Engineer: The target is a bacterial CARD domain-containing protein, possibly just one domain of it: MEQREIELIEQLVGQDSEINALWNQHNEFKKLIDKMEAKSYLSDTETQEVKELKKKKLAGKTKLQALLDKHK

The starting nanobody, numbered sequentially along its chain, is: QVQLQESGGGLVQAGSSLRLACAATGSFDYLLRMGWYRQAPGKQRGMVAIIASSGGADYADSVKGRFTISRDNAKNTVYLQMNSLKPEDTATYYCHARALVRRGSRYKIGDYWGQGTQVTVSS

Analyst: All structures and binding effects here are computed predictions, with no experimental measurement behind them.

Engineer: Round 1 makes L100I and Y107F in the binder's CDR3. What happens?

Analyst: Predicted affinity holds about steady, so the starting design remains the current lead. Ile100 keeps leucine's contact with target Phe29 and adds Lys56. Phe107 retains the backbone hydrogen bond to target Asn24 and lies against Gln25, Glu28 and Phe29, whereas tyrosine lay against Ala21 and Gln25. The tyrosine hydroxyl seems dispensable in this pairing.

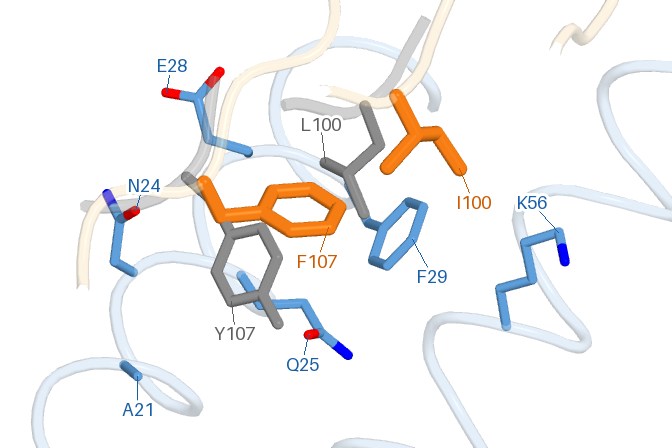
Y107F and L100I near target Gln25, Glu28, Phe29 and Lys56, with old side chains gray, new ones orange and target residues blue. Throughout, dashed lines are the polar contacts of just the one model drawn; the text counts only contacts that most of the models share.

Engineer: What about S53R in CDR2 together with Y107Q?

Analyst: Predicted affinity falls sharply, and the binder can no longer be placed reliably. The pair replaces a serine that hydrogen-bonds to target Glu52 and a ring that rests on the target's helix. Either change could be responsible.

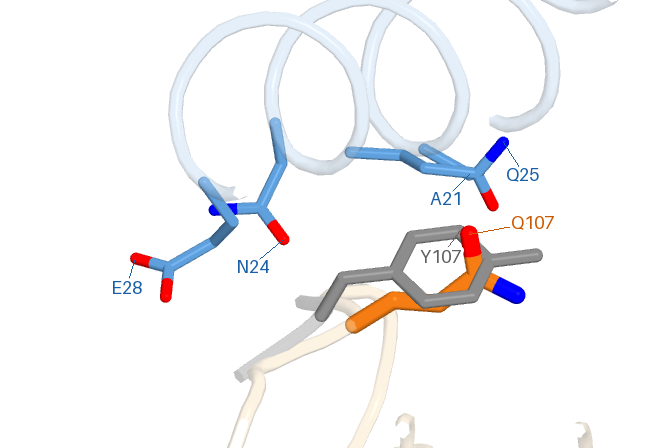
Y107Q with target Ala21, Asn24, Gln25 and Glu28.

Engineer: And R33I, in CDR1?

Analyst: It is expected to make little difference and is not kept. Arginine's salt bridge to target Glu49 goes, but isoleucine still packs there and adds a backbone hydrogen bond. Binder Ser53 also switches its hydrogen bonding from target Glu52 to Glu49, which may help compensate.

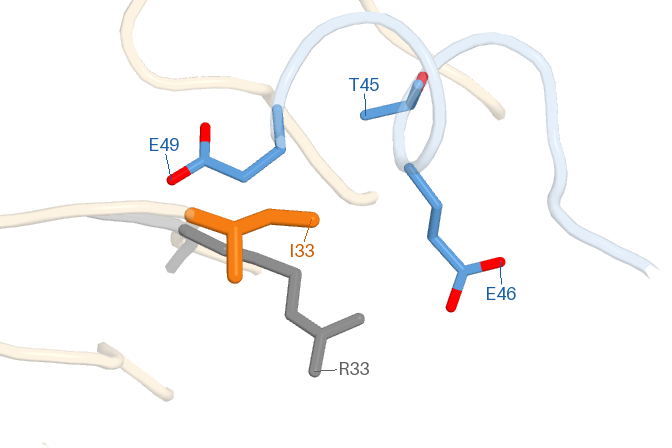
R33I beside target Thr45, Glu46 and Glu49.

Engineer: Round 4 combines Y30F in CDR1 with D58E in CDR2.

Analyst: The pair is predicted to improve binding, and this becomes the current lead. Phe30 keeps tyrosine's contact with target Lys56 and adds Glu52. Glu58 still hydrogen-bonds to target Thr45, loses the bond to Ser43 and remains near the like-charged Asp44. The binder also shifts, giving Ser105 and Tyr107 backbone hydrogen bonds to target Asn24 and Glu28, respectively. That new seating may be the benefit, but neither mutation can be credited alone.

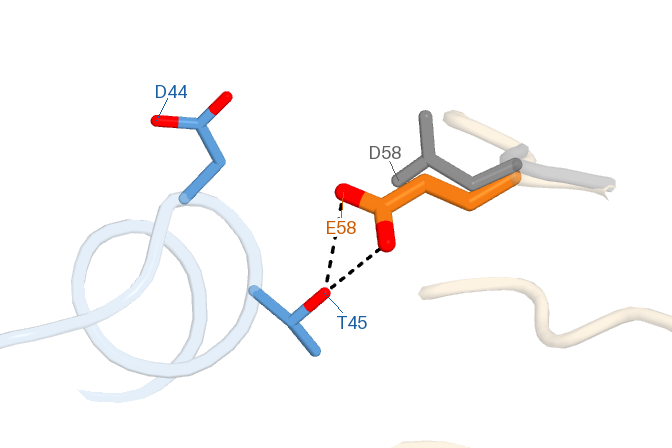
D58E near target Asp44 and Thr45, with the old binder overlaid on the new pose.

Engineer: What does Y107Q do by itself on this lead?

Analyst: It is expected to hurt badly, leaving no dependable binding pose. Tyr107 hydrogen-bonds to target Gln25 and covers Gln25, Glu28 and Phe29. Glutamine can form hydrogen bonds but has no broad, flat face. Since phenylalanine was tolerated earlier, the ring is probably what matters.

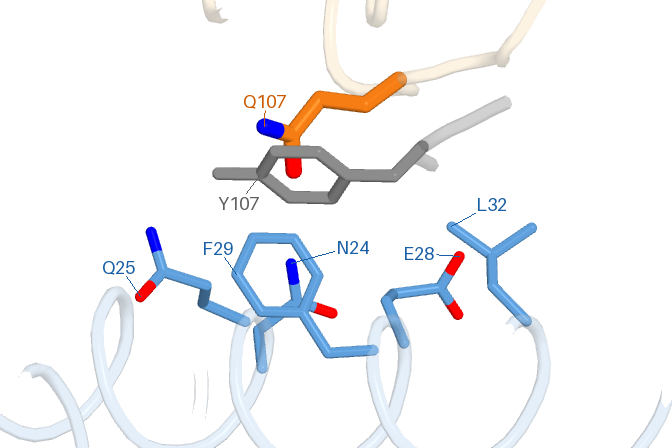
Y107Q overlaid on the earlier design's pose, with target Gln25, Glu28 and Phe29.

Engineer: Suppose we pair R33K with Y107P.

Analyst: Predicted affinity drops steeply. Lys33 only grazes the target, losing arginine's salt bridge to Glu49. Pro107 still touches target Gln25, Glu28 and Phe29, but forms neither of tyrosine's hydrogen bonds. The earlier tolerance of R33I makes proline the likelier culprit, though this round cannot separate them.

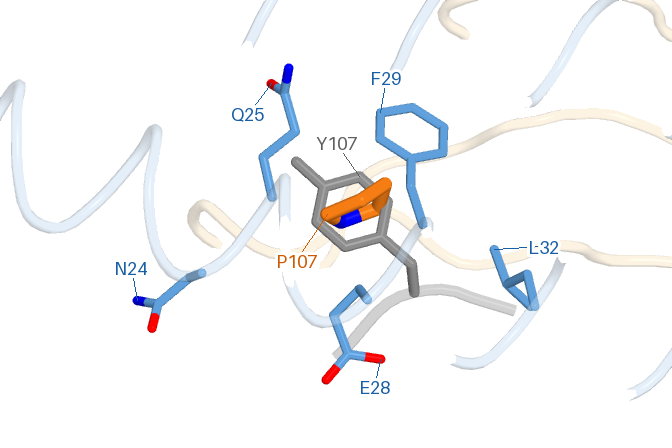
Y107P facing target Gln25, Glu28 and Phe29.

Engineer: How does L100M fare?

Analyst: It is predicted to impair binding severely. Methionine keeps leucine's contact with target Phe29 and reaches Gln25 too, but the binder moves, and the backbone bonds from its Ser105 and Tyr107 to target Asn24 and Glu28 disappear. The longer side chain may be pushing the loop out of position.

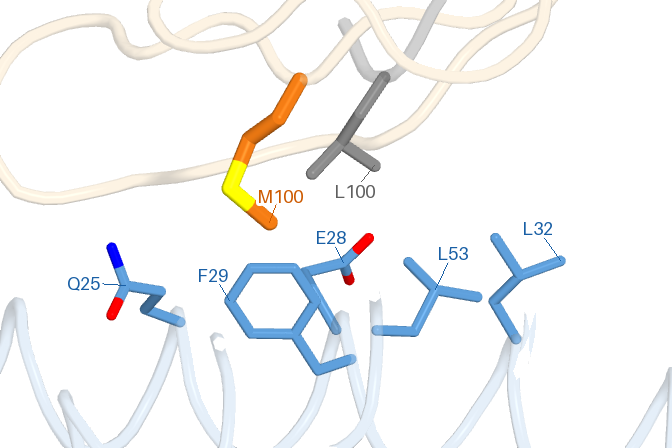
L100M among target Gln25, Glu28, Phe29 and Leu32.

Engineer: Round 8 introduces F30G and Y107A.

Analyst: Predicted affinity falls a long way, and no trustworthy pose emerges. Phe30 lay against target Glu52 and Lys56, and Tyr107 against Gln25, Glu28 and Phe29. Glycine and alanine offer little to replace those rings, so lost packing is a plausible cause, with each mutation's share unknown.

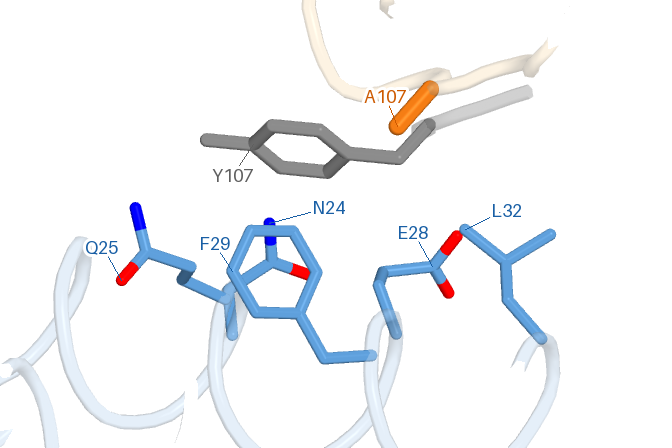
Y107A superimposed on the earlier design's pose, near target Gln25, Glu28 and Phe29.

Engineer: What about K108I, in CDR3?

Analyst: Predicted affinity is essentially unchanged, and the lead stays. Lysine merely brushes target Leu32, and isoleucine makes no lasting contact. A hydrophobic side chain apparently gains nothing here.

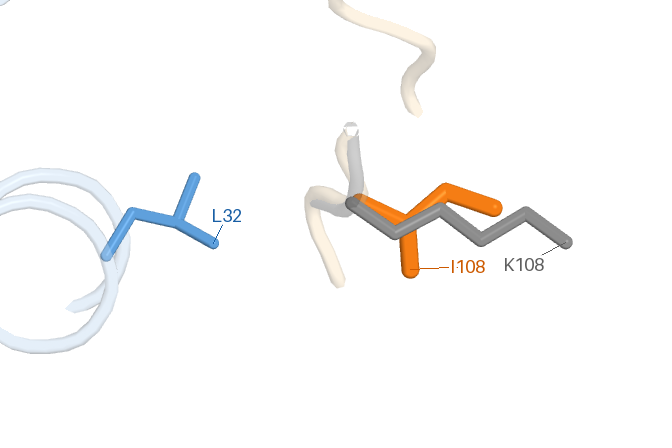
K108I with target Leu32.

Engineer: Next come S53L in CDR2 and S105G in CDR3.

Analyst: Together they are expected to hurt considerably. Leu53 gains a backbone hydrogen bond to target Glu52, which serine hardly touched, but Gly105 loses the backbone bond to target Asn24. The binder shifts, and its Tyr107 lets go of target Glu28. Glycine may loosen the loop, or leucine's bulk may displace the binder.

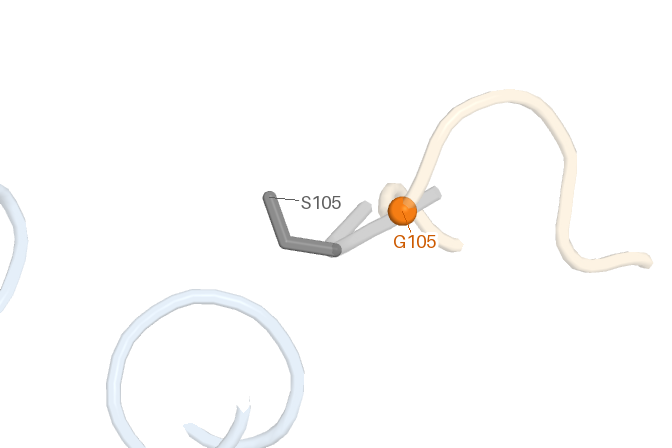
S105G with the old binder overlaid on the new pose and no target residue close enough to draw.

Engineer: And L32Y in CDR1 with S53K?

Analyst: Predicted affinity plunges, with no convincing placement of the binder. In the current lead, binder Leu32 sits lightly against target Glu49 and Glu52, and Ser53 just reaches Glu52. Lysine might seem suited to that acidic patch, but both replacements are larger, and crowding is one possible explanation.

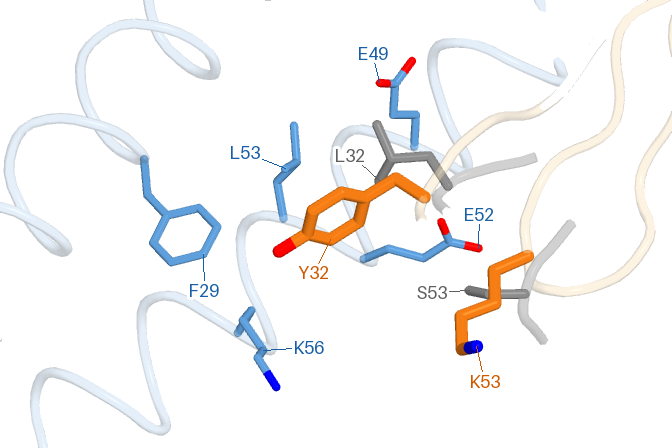
L32Y and S53K near target Glu49, Glu52, Leu53 and Lys56.

Engineer: Round 12 tries L100V.

Analyst: Predicted affinity rises, making this the current lead. Valine touches target Phe29 more lightly than leucine did, while binder Phe30 now packs against that ring. The shorter side chain may make room for Phe30. A preference for compactness would also fit isoleucine being tolerated and the longer methionine faring poorly.

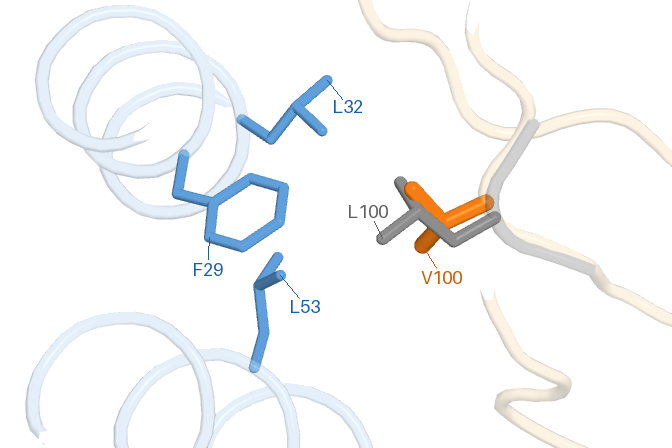
L100V next to target Phe29, Leu32 and Leu53.

Engineer: Does R102Q in CDR3 change anything?

Analyst: Binding is predicted to stay much the same, so it is not adopted. Arg102 formed a salt bridge with target Glu18 in the starting design, but has no steady partner in the current lead. Glutamine finds none either.

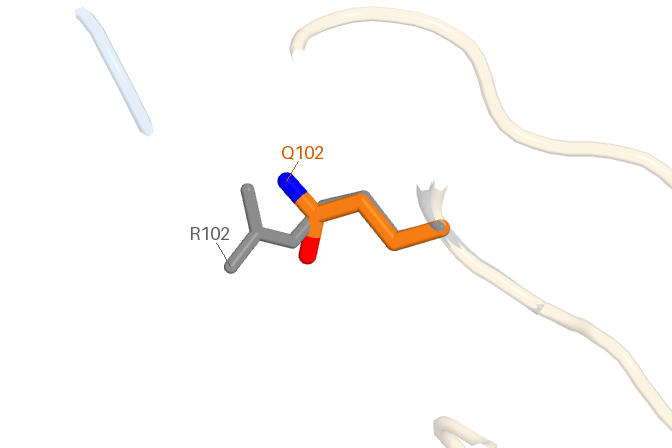
R102Q, with no target residue near enough to be drawn.

Engineer: What happens with G56V in CDR2 and S105T?

Analyst: They are expected to help, and both are carried into the new lead. Val56 packs against target Gln48, where glycine had no stable contact. Thr105 preserves serine's backbone bond to target Asn24. The added packing is an appealing explanation, but threonine's branching could also steady CDR3, and neither is tested alone.

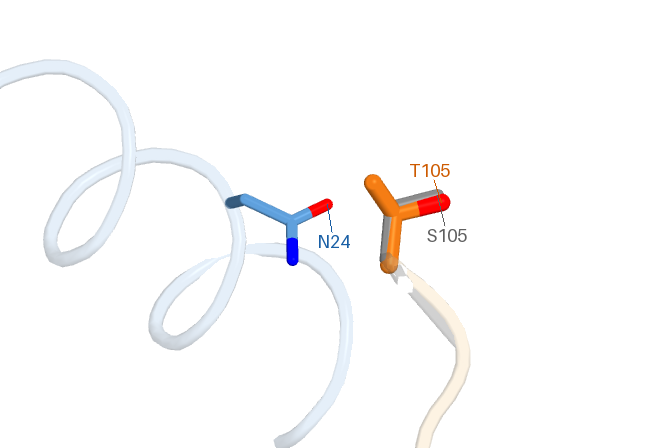
S105T beside target Asn24.

Engineer: How about F30W?

Analyst: Predicted affinity falls, so phenylalanine stays. Tryptophan touches the same target residues, Phe29, Glu52, Leu53 and Lys56, so the contacts do not explain the loss. Its larger ring may simply fit less comfortably.

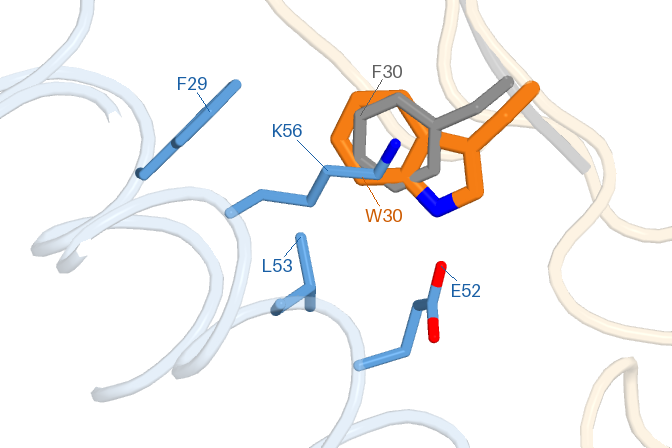
F30W amid target Phe29, Glu52, Leu53 and Lys56.

Engineer: Round 16 changes neighboring CDR2 residues, with S53R and S54Y.

Analyst: This is predicted to impair binding greatly. Arg53 presses against target Glu52 without forming a salt bridge. Tyr54 trades serine's hydrogen bond to target Gln48 for bonding and packing with Glu52, while binder Ile109 loses target Met36. Every enlargement of binder position 53 has fared badly, hinting at limited room, although each came with another mutation.

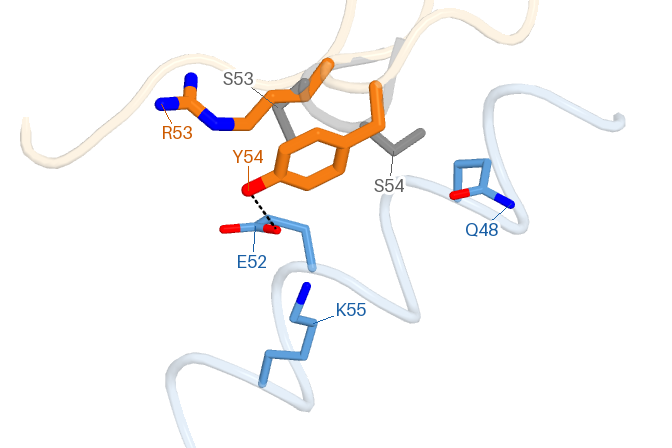
S54Y and S53R with target Gln48, Glu52 and Lys55.

Engineer: And R98K, in CDR3?

Analyst: Predicted affinity barely moves, and arginine is retained. Lysine reproduces both the packing and the salt bridge with target Glu49, suggesting that either positive side chain can serve.

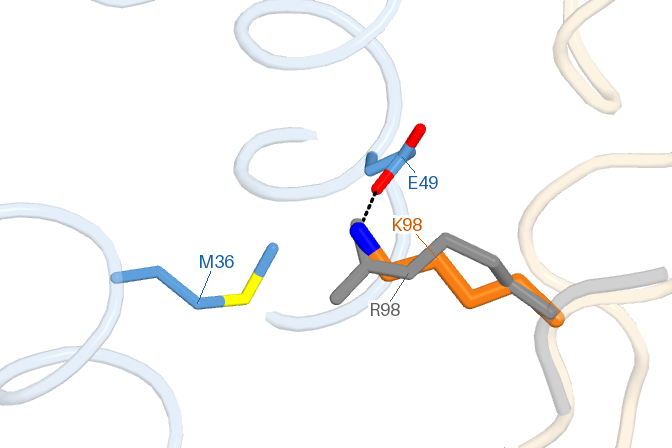
R98K near target Met36 and Glu49.

Engineer: Which design comes out best overall?

Analyst: The lead from round 14, carrying Y30F, G56V, D58E, L100V and S105T. Its modelled interface is confident, and its predicted affinity is far above the starting design's. Its sequence is: QVQLQESGGGLVQAGSSLRLACAATGSFDFLLRMGWYRQAPGKQRGMVAIIASSGVAEYADSVKGRFTISRDNAKNTVYLQMNSLKPEDTATYYCHARAVVRRGTRYKIGDYWGQGTQVTVSS

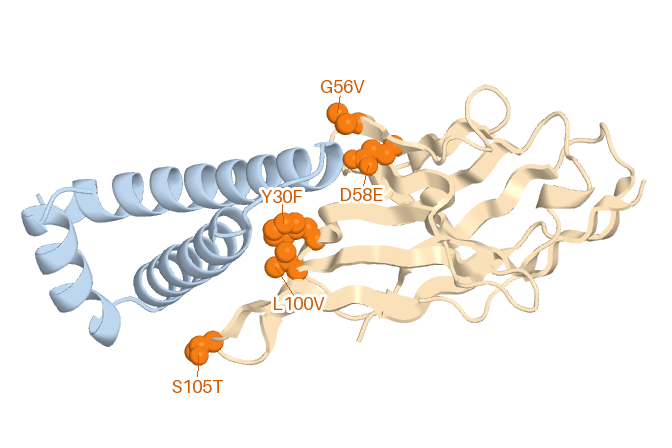
The whole final complex, with the target pale blue, the binder pale orange and side chains that differ from the start shown as orange spheres.

Engineer: So what does this target want from a binder?

Analyst: The predictions favor aromatic rings at binder positions 107 and 30. Tyr107 covers target Gln25, Glu28 and Phe29, while Phe30 rests against target Phe29, Glu52, Leu53 and Lys56. A compact valine is preferred at binder position 100. Binder Leu32 adds hydrophobic packing around target Leu53, as does Ile109 on target Leu32 and Met36.

Binder Arg33 and Arg98 pair with target Glu49, though isoleucine is tolerated at 33 and lysine at 98. In CDR2, the favored arrangement has Ser54 and Val56 meeting target Gln48, and Ile50 and Glu58 meeting target Thr45. Backbone bonds from binder positions 105 and 107 to target Asn24 and Glu28 appear worth preserving, while the substitutions tried at 102 and 108 offer nothing.

The predictions argue against removing the binder's ring at 107, or using methionine at 100 or tryptophan at 30. On weaker evidence from paired mutations, they also disfavor bulky residues at 32, 53 and 54, and glycine at 30 or 105.